Designing a minibinder against a GST C-terminal domain-containing protein

The target is a GST C-terminal domain-containing protein from Anura.

Target sequence, possibly one domain of the protein: MTMKLFVAEGNPHGVKVLAAAALWGQHVQINRLQQEEKIVPFMSQPRLPALDLENGNFLFLSNAICRYFYLSCGHDMCDQSNQWLEWEAVELQPALSAALYAHVVQGKKKEDVLVTVSASLRHLDQSLAGKSSPYLVKDVLTVVDIVVWGSIYPLIVDASSLPGHGMSMLSLLLSPSL

Starting binder: EKDFSDKITRYALSIAFAIFFRSGDDDSRFRRLFKVFLARLLGIDDLTDEEFRRYAQQFPGYNDFYAD

This is the structural model for those sequences.
Amino acid sequence: MTMKLFVAEGNPHGVKVLAAAALWGQHVQINRLQQEEKIVPFMSQPRLPALDLENGNFLFLSNAICRYFYLSCGHDMCDQSNQWLEWEAVELQPALSAALYAHVVQGKKKEDVLVTVSASLRHLDQSLAGKSSPYLVKDVLTVVDIVVWGSIYPLIVDASSLPGHGMSMLSLLLSPSL
Amino acid sequence: EKDFSDKITRYALSIAFAIFFRSGDDDSRFRRLFKVFLARLLGIDDLTDEEFRRYAQQFPGYNDFYAD
């Protein structure tokens, strides 16, 4: 049976879910919506991304959906991976989302907003140090890498600091027509 | 006072290449993302699809993609 994944165009947190679907999704139809819409029937407000399991059940919250795809391929979750997912959801994602809003919407300089997330980035730096693998938990790609990547990539790819570009790459990635 | 560390930037690039090789060629959004990462890391302004693939093959994510 084919599941239906709904993502809002222009939501950077939807990109991690699209990546997880591409890597580990099986029988998944991608539905890209122009704006937030109510998909989960028992919710009072829209929650995207959302996954319709086509059995009367829905999943929401991006990390839950990413984890679902990862486990569906027969992968396992160890305690260390569960800890990293919780850290990303509770600490990294809120901090990076606030920094992104301050930079893009409020016009604050990138170096100033990065100060506000320095503790989280230092933790990530320390966890990557001394590893022979480029991945956080295992010597292969896991769902932990996808959710962490999803938090950090929007400010990394902000092309406002790149020569030769007339538009922020973040704006291009968030555009529904590209 | 400084941008993201080189370690975090290289990490993000490695993950982006792993996604790109598993997602295929028909999602132009991911392709542009990966080109921006390369431009940032390597100082390259314009990449053909062939050049992009050649650089991507030099990263550990390429080998992990084909290991299974």

All the structures and binding effects here are predicted by computation, and none is measured.

Trial 1. We begin with isoleucine in place of Ala16, on the binder's first helix, and predicted binding moves neither up nor down. Alanine only grazes the target's Trp149, while the larger isoleucine rests against it, to no evident benefit. The starting binder remains our working design.

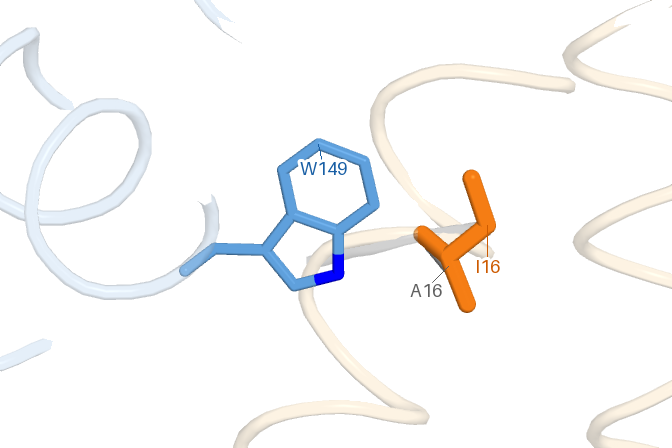
Isoleucine in place of Ala16 beside the target's Trp149, with the old side chain gray, the new one orange and target residues blue. Here and below, any dashes link polar atoms that lie close in one sampled model; the text goes by what most predictions agree on, which may be fewer bonds.

Trial 2. Carrying isoleucine in place of Phe30, on the second helix, the modelled complex appears about as stable as the working design. The ring lies against the target's Leu18 and Ala19, whereas isoleucine finds no lasting partner, so those contacts seem dispensable. We keep phenylalanine.

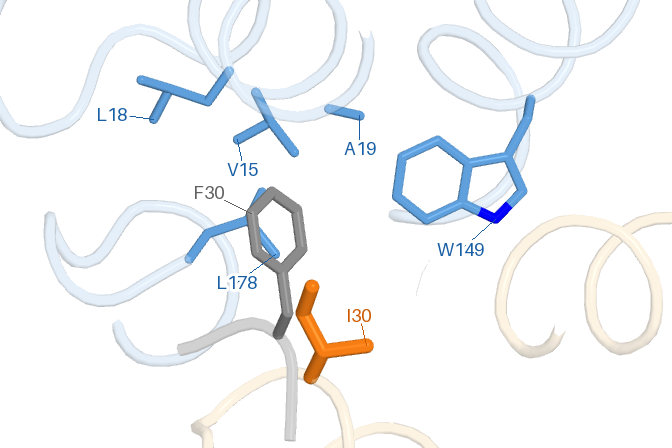
Isoleucine in place of Phe30, with the target's Leu18, Ala19 and Trp149.

Trial 3. With histidine in place of Lys2 and phenylalanine in place of Val36, the prediction puts the binder level with the working design. Histidine settles against the target's Glu111, which lysine only brushed. Position 36 keeps the target's Met169 and trades Val157 for Leu162 and Leu172, perhaps an even exchange of nonpolar partners. Neither substitution stays.

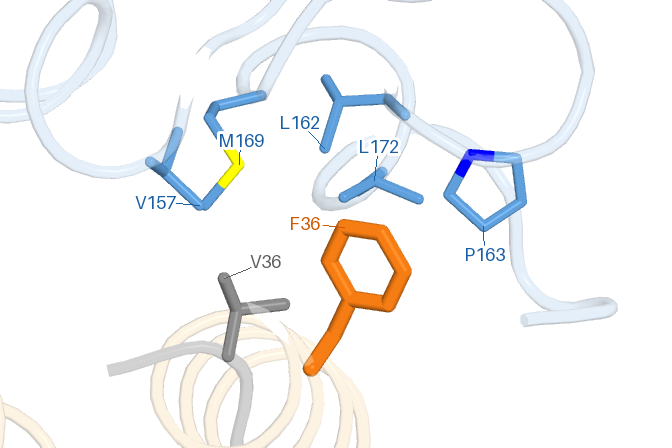
Phenylalanine in place of Val36, with the target's Val157, Leu162, Met169 and Leu172.

Trial 4. After we put glutamine in place of Ala12 and tyrosine in place of Leu33, predicted affinity is lower. Glutamine presses on the target's Trp149, Ile152 and Ile156, which alanine hardly reached, and hydrogen-bonds to Trp149. Position 33 leaves the target's Trp149 and Tyr153 for Leu172. Burying a polar amide may be costly, but either substitution could be responsible, and we drop both.

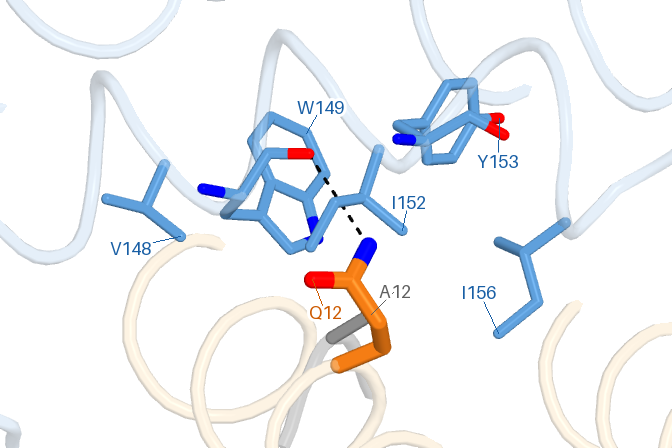
Glutamine in place of Ala12, with the target's Trp149, Ile152 and Ile156.

Trial 5. With leucine in place of Arg40, on the second helix, binding is expected to be essentially untouched. Leucine removes a positive charge near the target's Lys110 and meets its Val157 and Leu162. However, the binder's Asp3 loses its salt bridge to that lysine, which may offset any gain. Arginine stays.

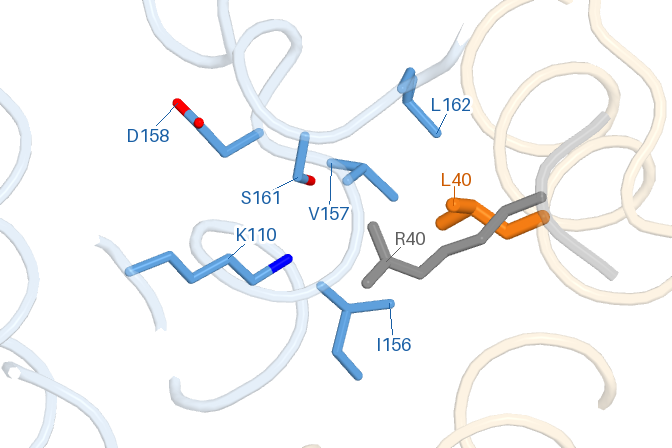
Leucine in place of Arg40, with the target's Lys110, Val157 and Leu162.

Trial 6. Next come glycine in place of Ala18 and methionine in place of Leu33, and the computed result against the working design is a tie. Glycine nearly loses alanine's contact with the target's Leu141, and methionine gives up the target's Trp149 and Tyr153 with no steady replacement. The binder also shifts position, and the contacts don't explain the tie. We take neither.

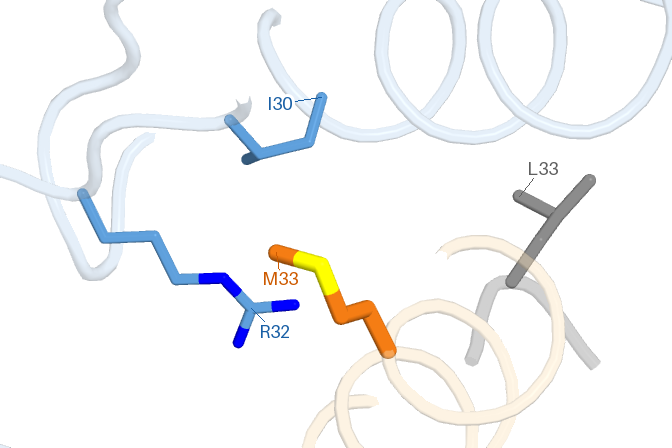
Methionine in place of Leu33, with the old binder overlaid on the new pose, near the target's Ile30 and Arg32.

Trial 7. Per the model, valine in place of Ala18 leaves binding about where it was. Both side chains reach from the first helix to the target's Leu141, so the extra bulk finds no new partner. The working design is unchanged.

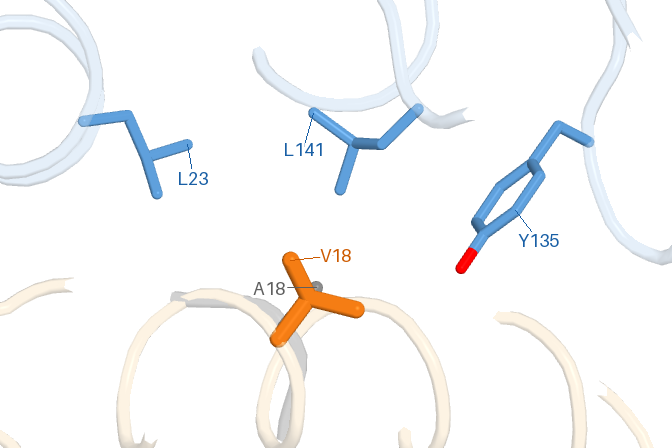
Valine in place of Ala18, with the target's Leu23, Tyr135 and Leu141.

Trial 8. Carrying leucine in place of Ala12, the modelled complex appears more stable than the working design. Leucine nestles against the target's Trp149 and Ile152, plausibly filling nonpolar space that alanine left open. The binder's Phe4, Tyr11 and Phe37 gain contacts too, although Phe4 and Phe30 also lose some. This becomes the working design.

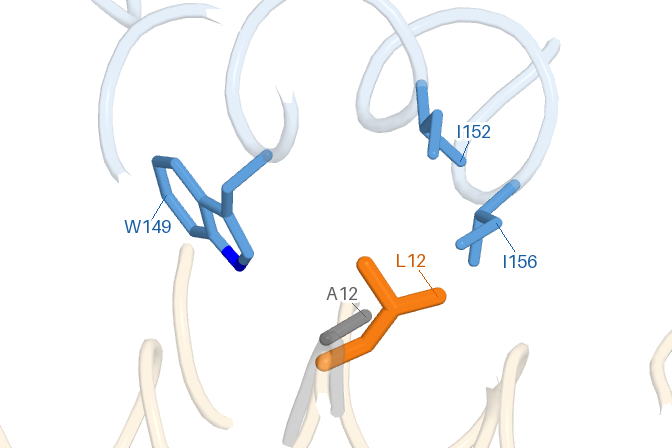
Leucine in place of Ala12, with the target's Trp149, Ile152 and Ile156.

Trial 9. For lysine in place of Leu41, the prediction falls far below the working design. Leucine, on the second helix, leans on the target's Ile156. With lysine the binder cannot be placed reliably, so we can only infer that a charge suits this nonpolar spot poorly. We keep leucine.

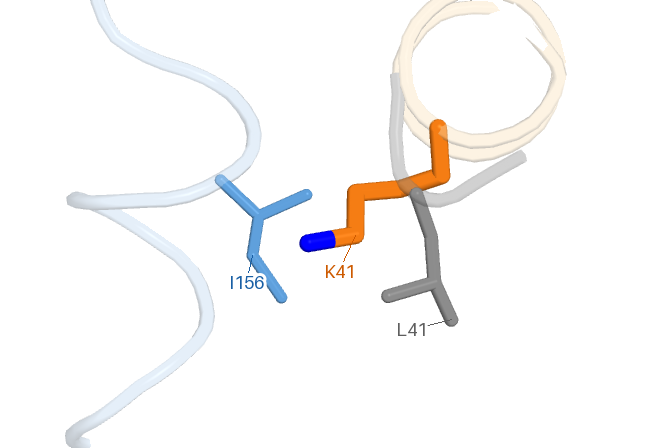
Lysine in place of Leu41, with the variant overlaid on the earlier design's pose, near the target's Ile156.

Trial 10. After we put phenylalanine in place of Asp3, in the binder's opening loop, predicted affinity is about the same. The salt bridge to the target's Lys110 gives way to packing against that lysine, while contact with its Leu114 persists. A salt bridge gained between the binder's Arg29 and the target's Glu9 may compensate. We leave this substitution behind.

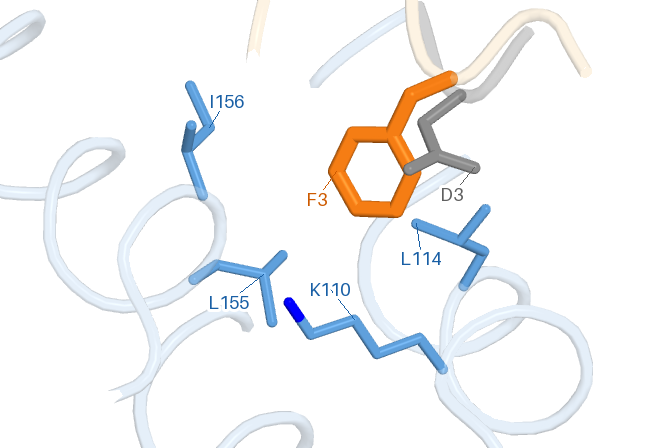
Phenylalanine in place of Asp3, with the target's Lys110 and Leu114.

Trial 11. With lysine in place of Tyr11 and serine in place of Arg40, binding is expected to be severely compromised. Tyrosine sits among the target's Leu128, Pro134, Tyr135 and Leu136 and hydrogen-bonds to its Asp145, while arginine now touches its Ile156. The variant has no trustworthy placement. Losing the enclosed ring is the likelier cause, but the substitutions aren't separated, and both are discarded.

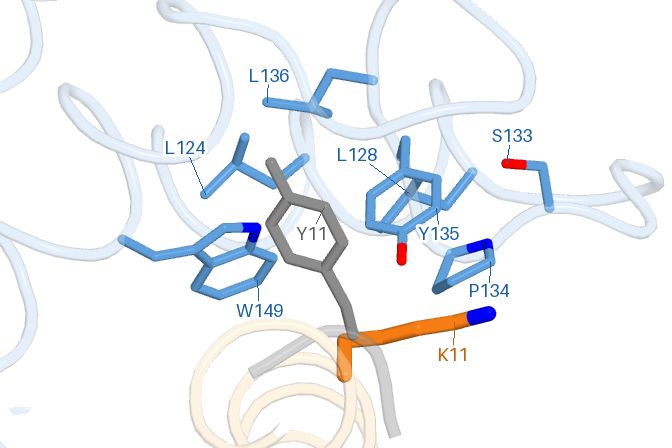
Lysine in place of Tyr11, with the target's Leu128, Pro134, Tyr135 and Leu136.

Trial 12. Now compare glutamate in place of Arg22 with the working design: the two are computed to be roughly equivalent. Either side chain lies against the target's Leu23, which suggests that the carbon stem matters more here than the charge. We retain arginine.

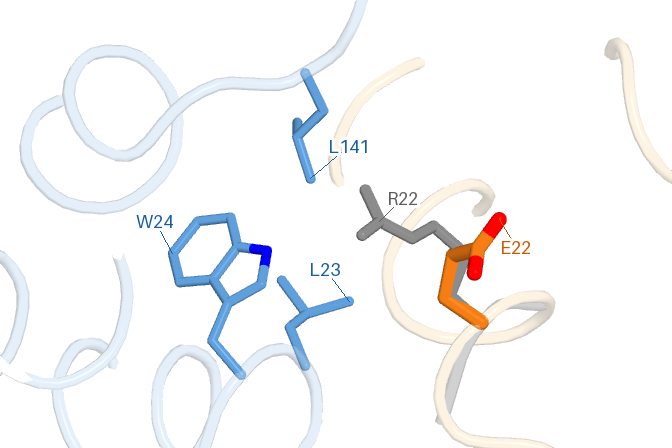
Glutamate in place of Arg22, with the target's Leu23, Trp24 and Leu141.

Trial 13. Per the model, aspartate in place of Leu41 sends binding sharply downward. Contact with the target's Ile156 disappears, the binder shifts, and its Phe37 loses the target's Trp149 and Val157. Both signs of charge have now fared badly here, pointing to a need for a hydrophobic side chain. Leucine stays.

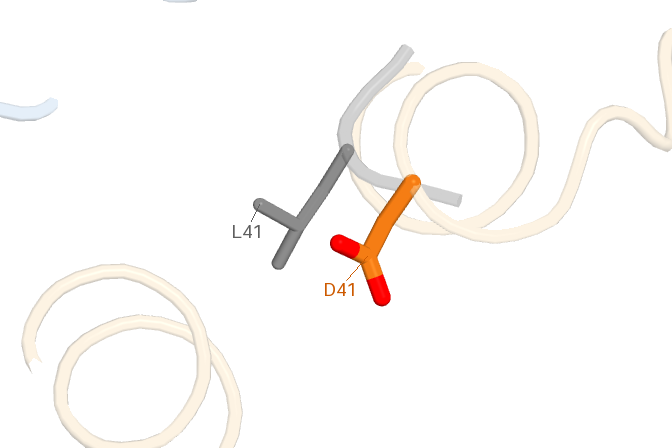
Aspartate in place of Leu41, with the old binder overlaid on the new pose and no target residue near enough to draw.

Trial 14. Carrying asparagine in place of Asp3, the modelled complex appears more stable than the working design. Asparagine keeps the target's Leu114 but forfeits the salt bridge to Lys110, and the backbone of the binder's Leu12 gains a hydrogen bond to the target's Trp149. Phenylalanine also removed the charge, without benefit, so the local contacts don't explain the gain. We carry asparagine forward.

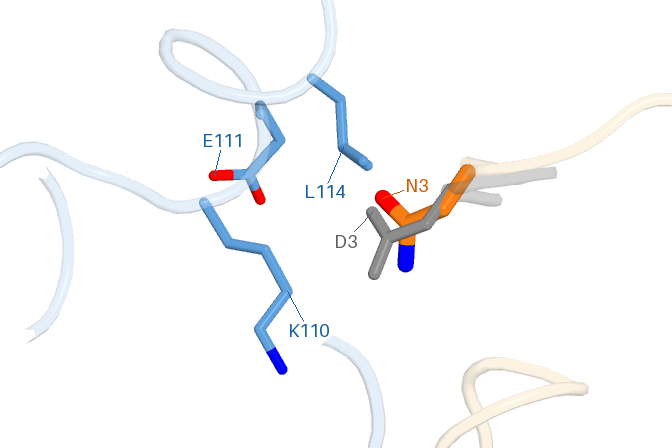
Asparagine in place of Asp3, with the target's Lys110, Glu111 and Leu114.

Trial 15. With valine in place of Ile15 and leucine in place of Phe30, the prediction puts the binder above the working design. Valine keeps the target's Tyr135, Leu141 and Trp149 but lets go of Asp145. Phe30 by now touches the target's Leu173, and leucine adds Met169 and Leu172 on the same target helix. Either substitution might improve the fit, and we adopt them together.

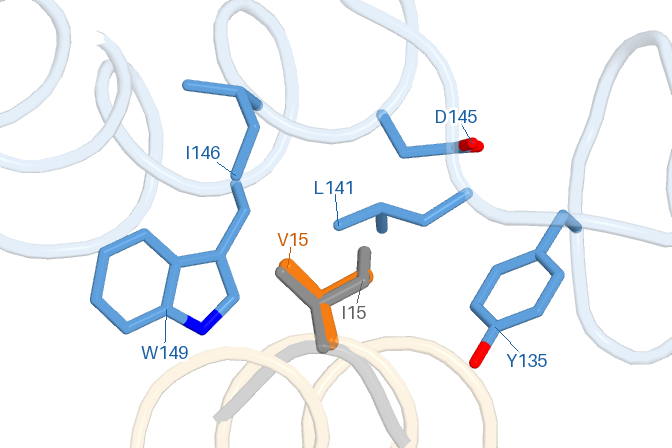
Valine in place of Ile15, with the target's Tyr135, Leu141, Asp145 and Trp149.

Trial 16. After we put isoleucine in place of Arg22 and glutamine in place of Phe37, predicted affinity is far lower. Position 22 still touches the target's Leu23. Phenylalanine spans the target's Trp149, Tyr153, Ile156 and Val157, whereas glutamine keeps only Tyr153 and a hydrogen bond to Trp149. That lost hydrophobic cover is the probable cause, though it isn't tested alone. We keep neither.

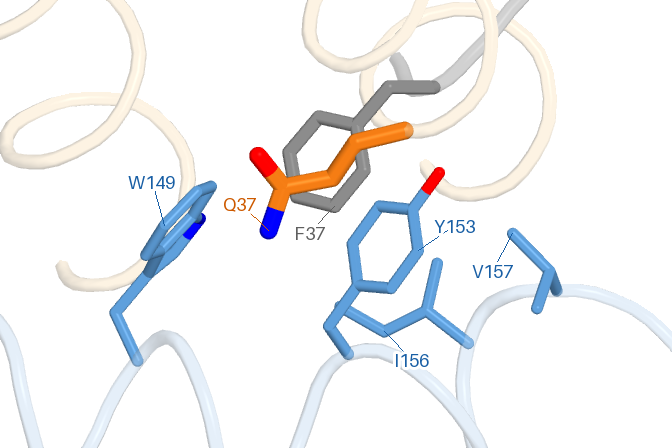
Glutamine in place of Phe37, with the target's Trp149, Tyr153, Ile156 and Val157.

The best design overall is the one from trial 15. It carries Asn3, Leu12, Val15 and Leu30, its interface is modelled with confidence, and its predicted binding is far better than at the start.

Final binder: EKNFSDKITRYLLSVAFAIFFRSGDDDSRLRRLFKVFLARLLGIDDLTDEEFRRYAQQFPGYNDFYAD

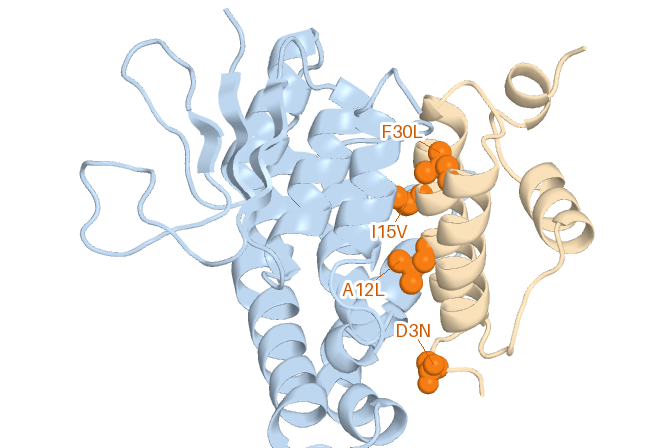
The whole final complex, with the target pale blue, the binder pale orange and side chains that differ from the start as orange spheres.

So what does this target want? The predictions favor a largely hydrophobic face gathered around the target's Trp149. On the binder's first helix, that means leucine at 12, with Val15 and Ile19 meeting the same tryptophan, and Tyr11 supplying both a ring and a hydrogen bond to the target's Asp145. The binder's Phe4 and Ile8 cover the target's Leu121, while its Ser5 and Lys7 make polar contacts with the target's Asp125.

On the binder's second helix, the predictions favor an aromatic ring at 37 and leucine at 41, both against the target's Ile156, and leucine at 30, at least when paired with Val15. They prefer asparagine at binder position 3, and tolerate the single substitutions tried at 16, 18, 22 and 40.

They argue against a charge at binder position 41 and, less directly, against giving up the rings at 11 and 37. Added contacts alone do not reliably improve predicted binding, and the clearest gain from packing comes where a nonpolar side chain reaches the target's Trp149 and Ile152 together.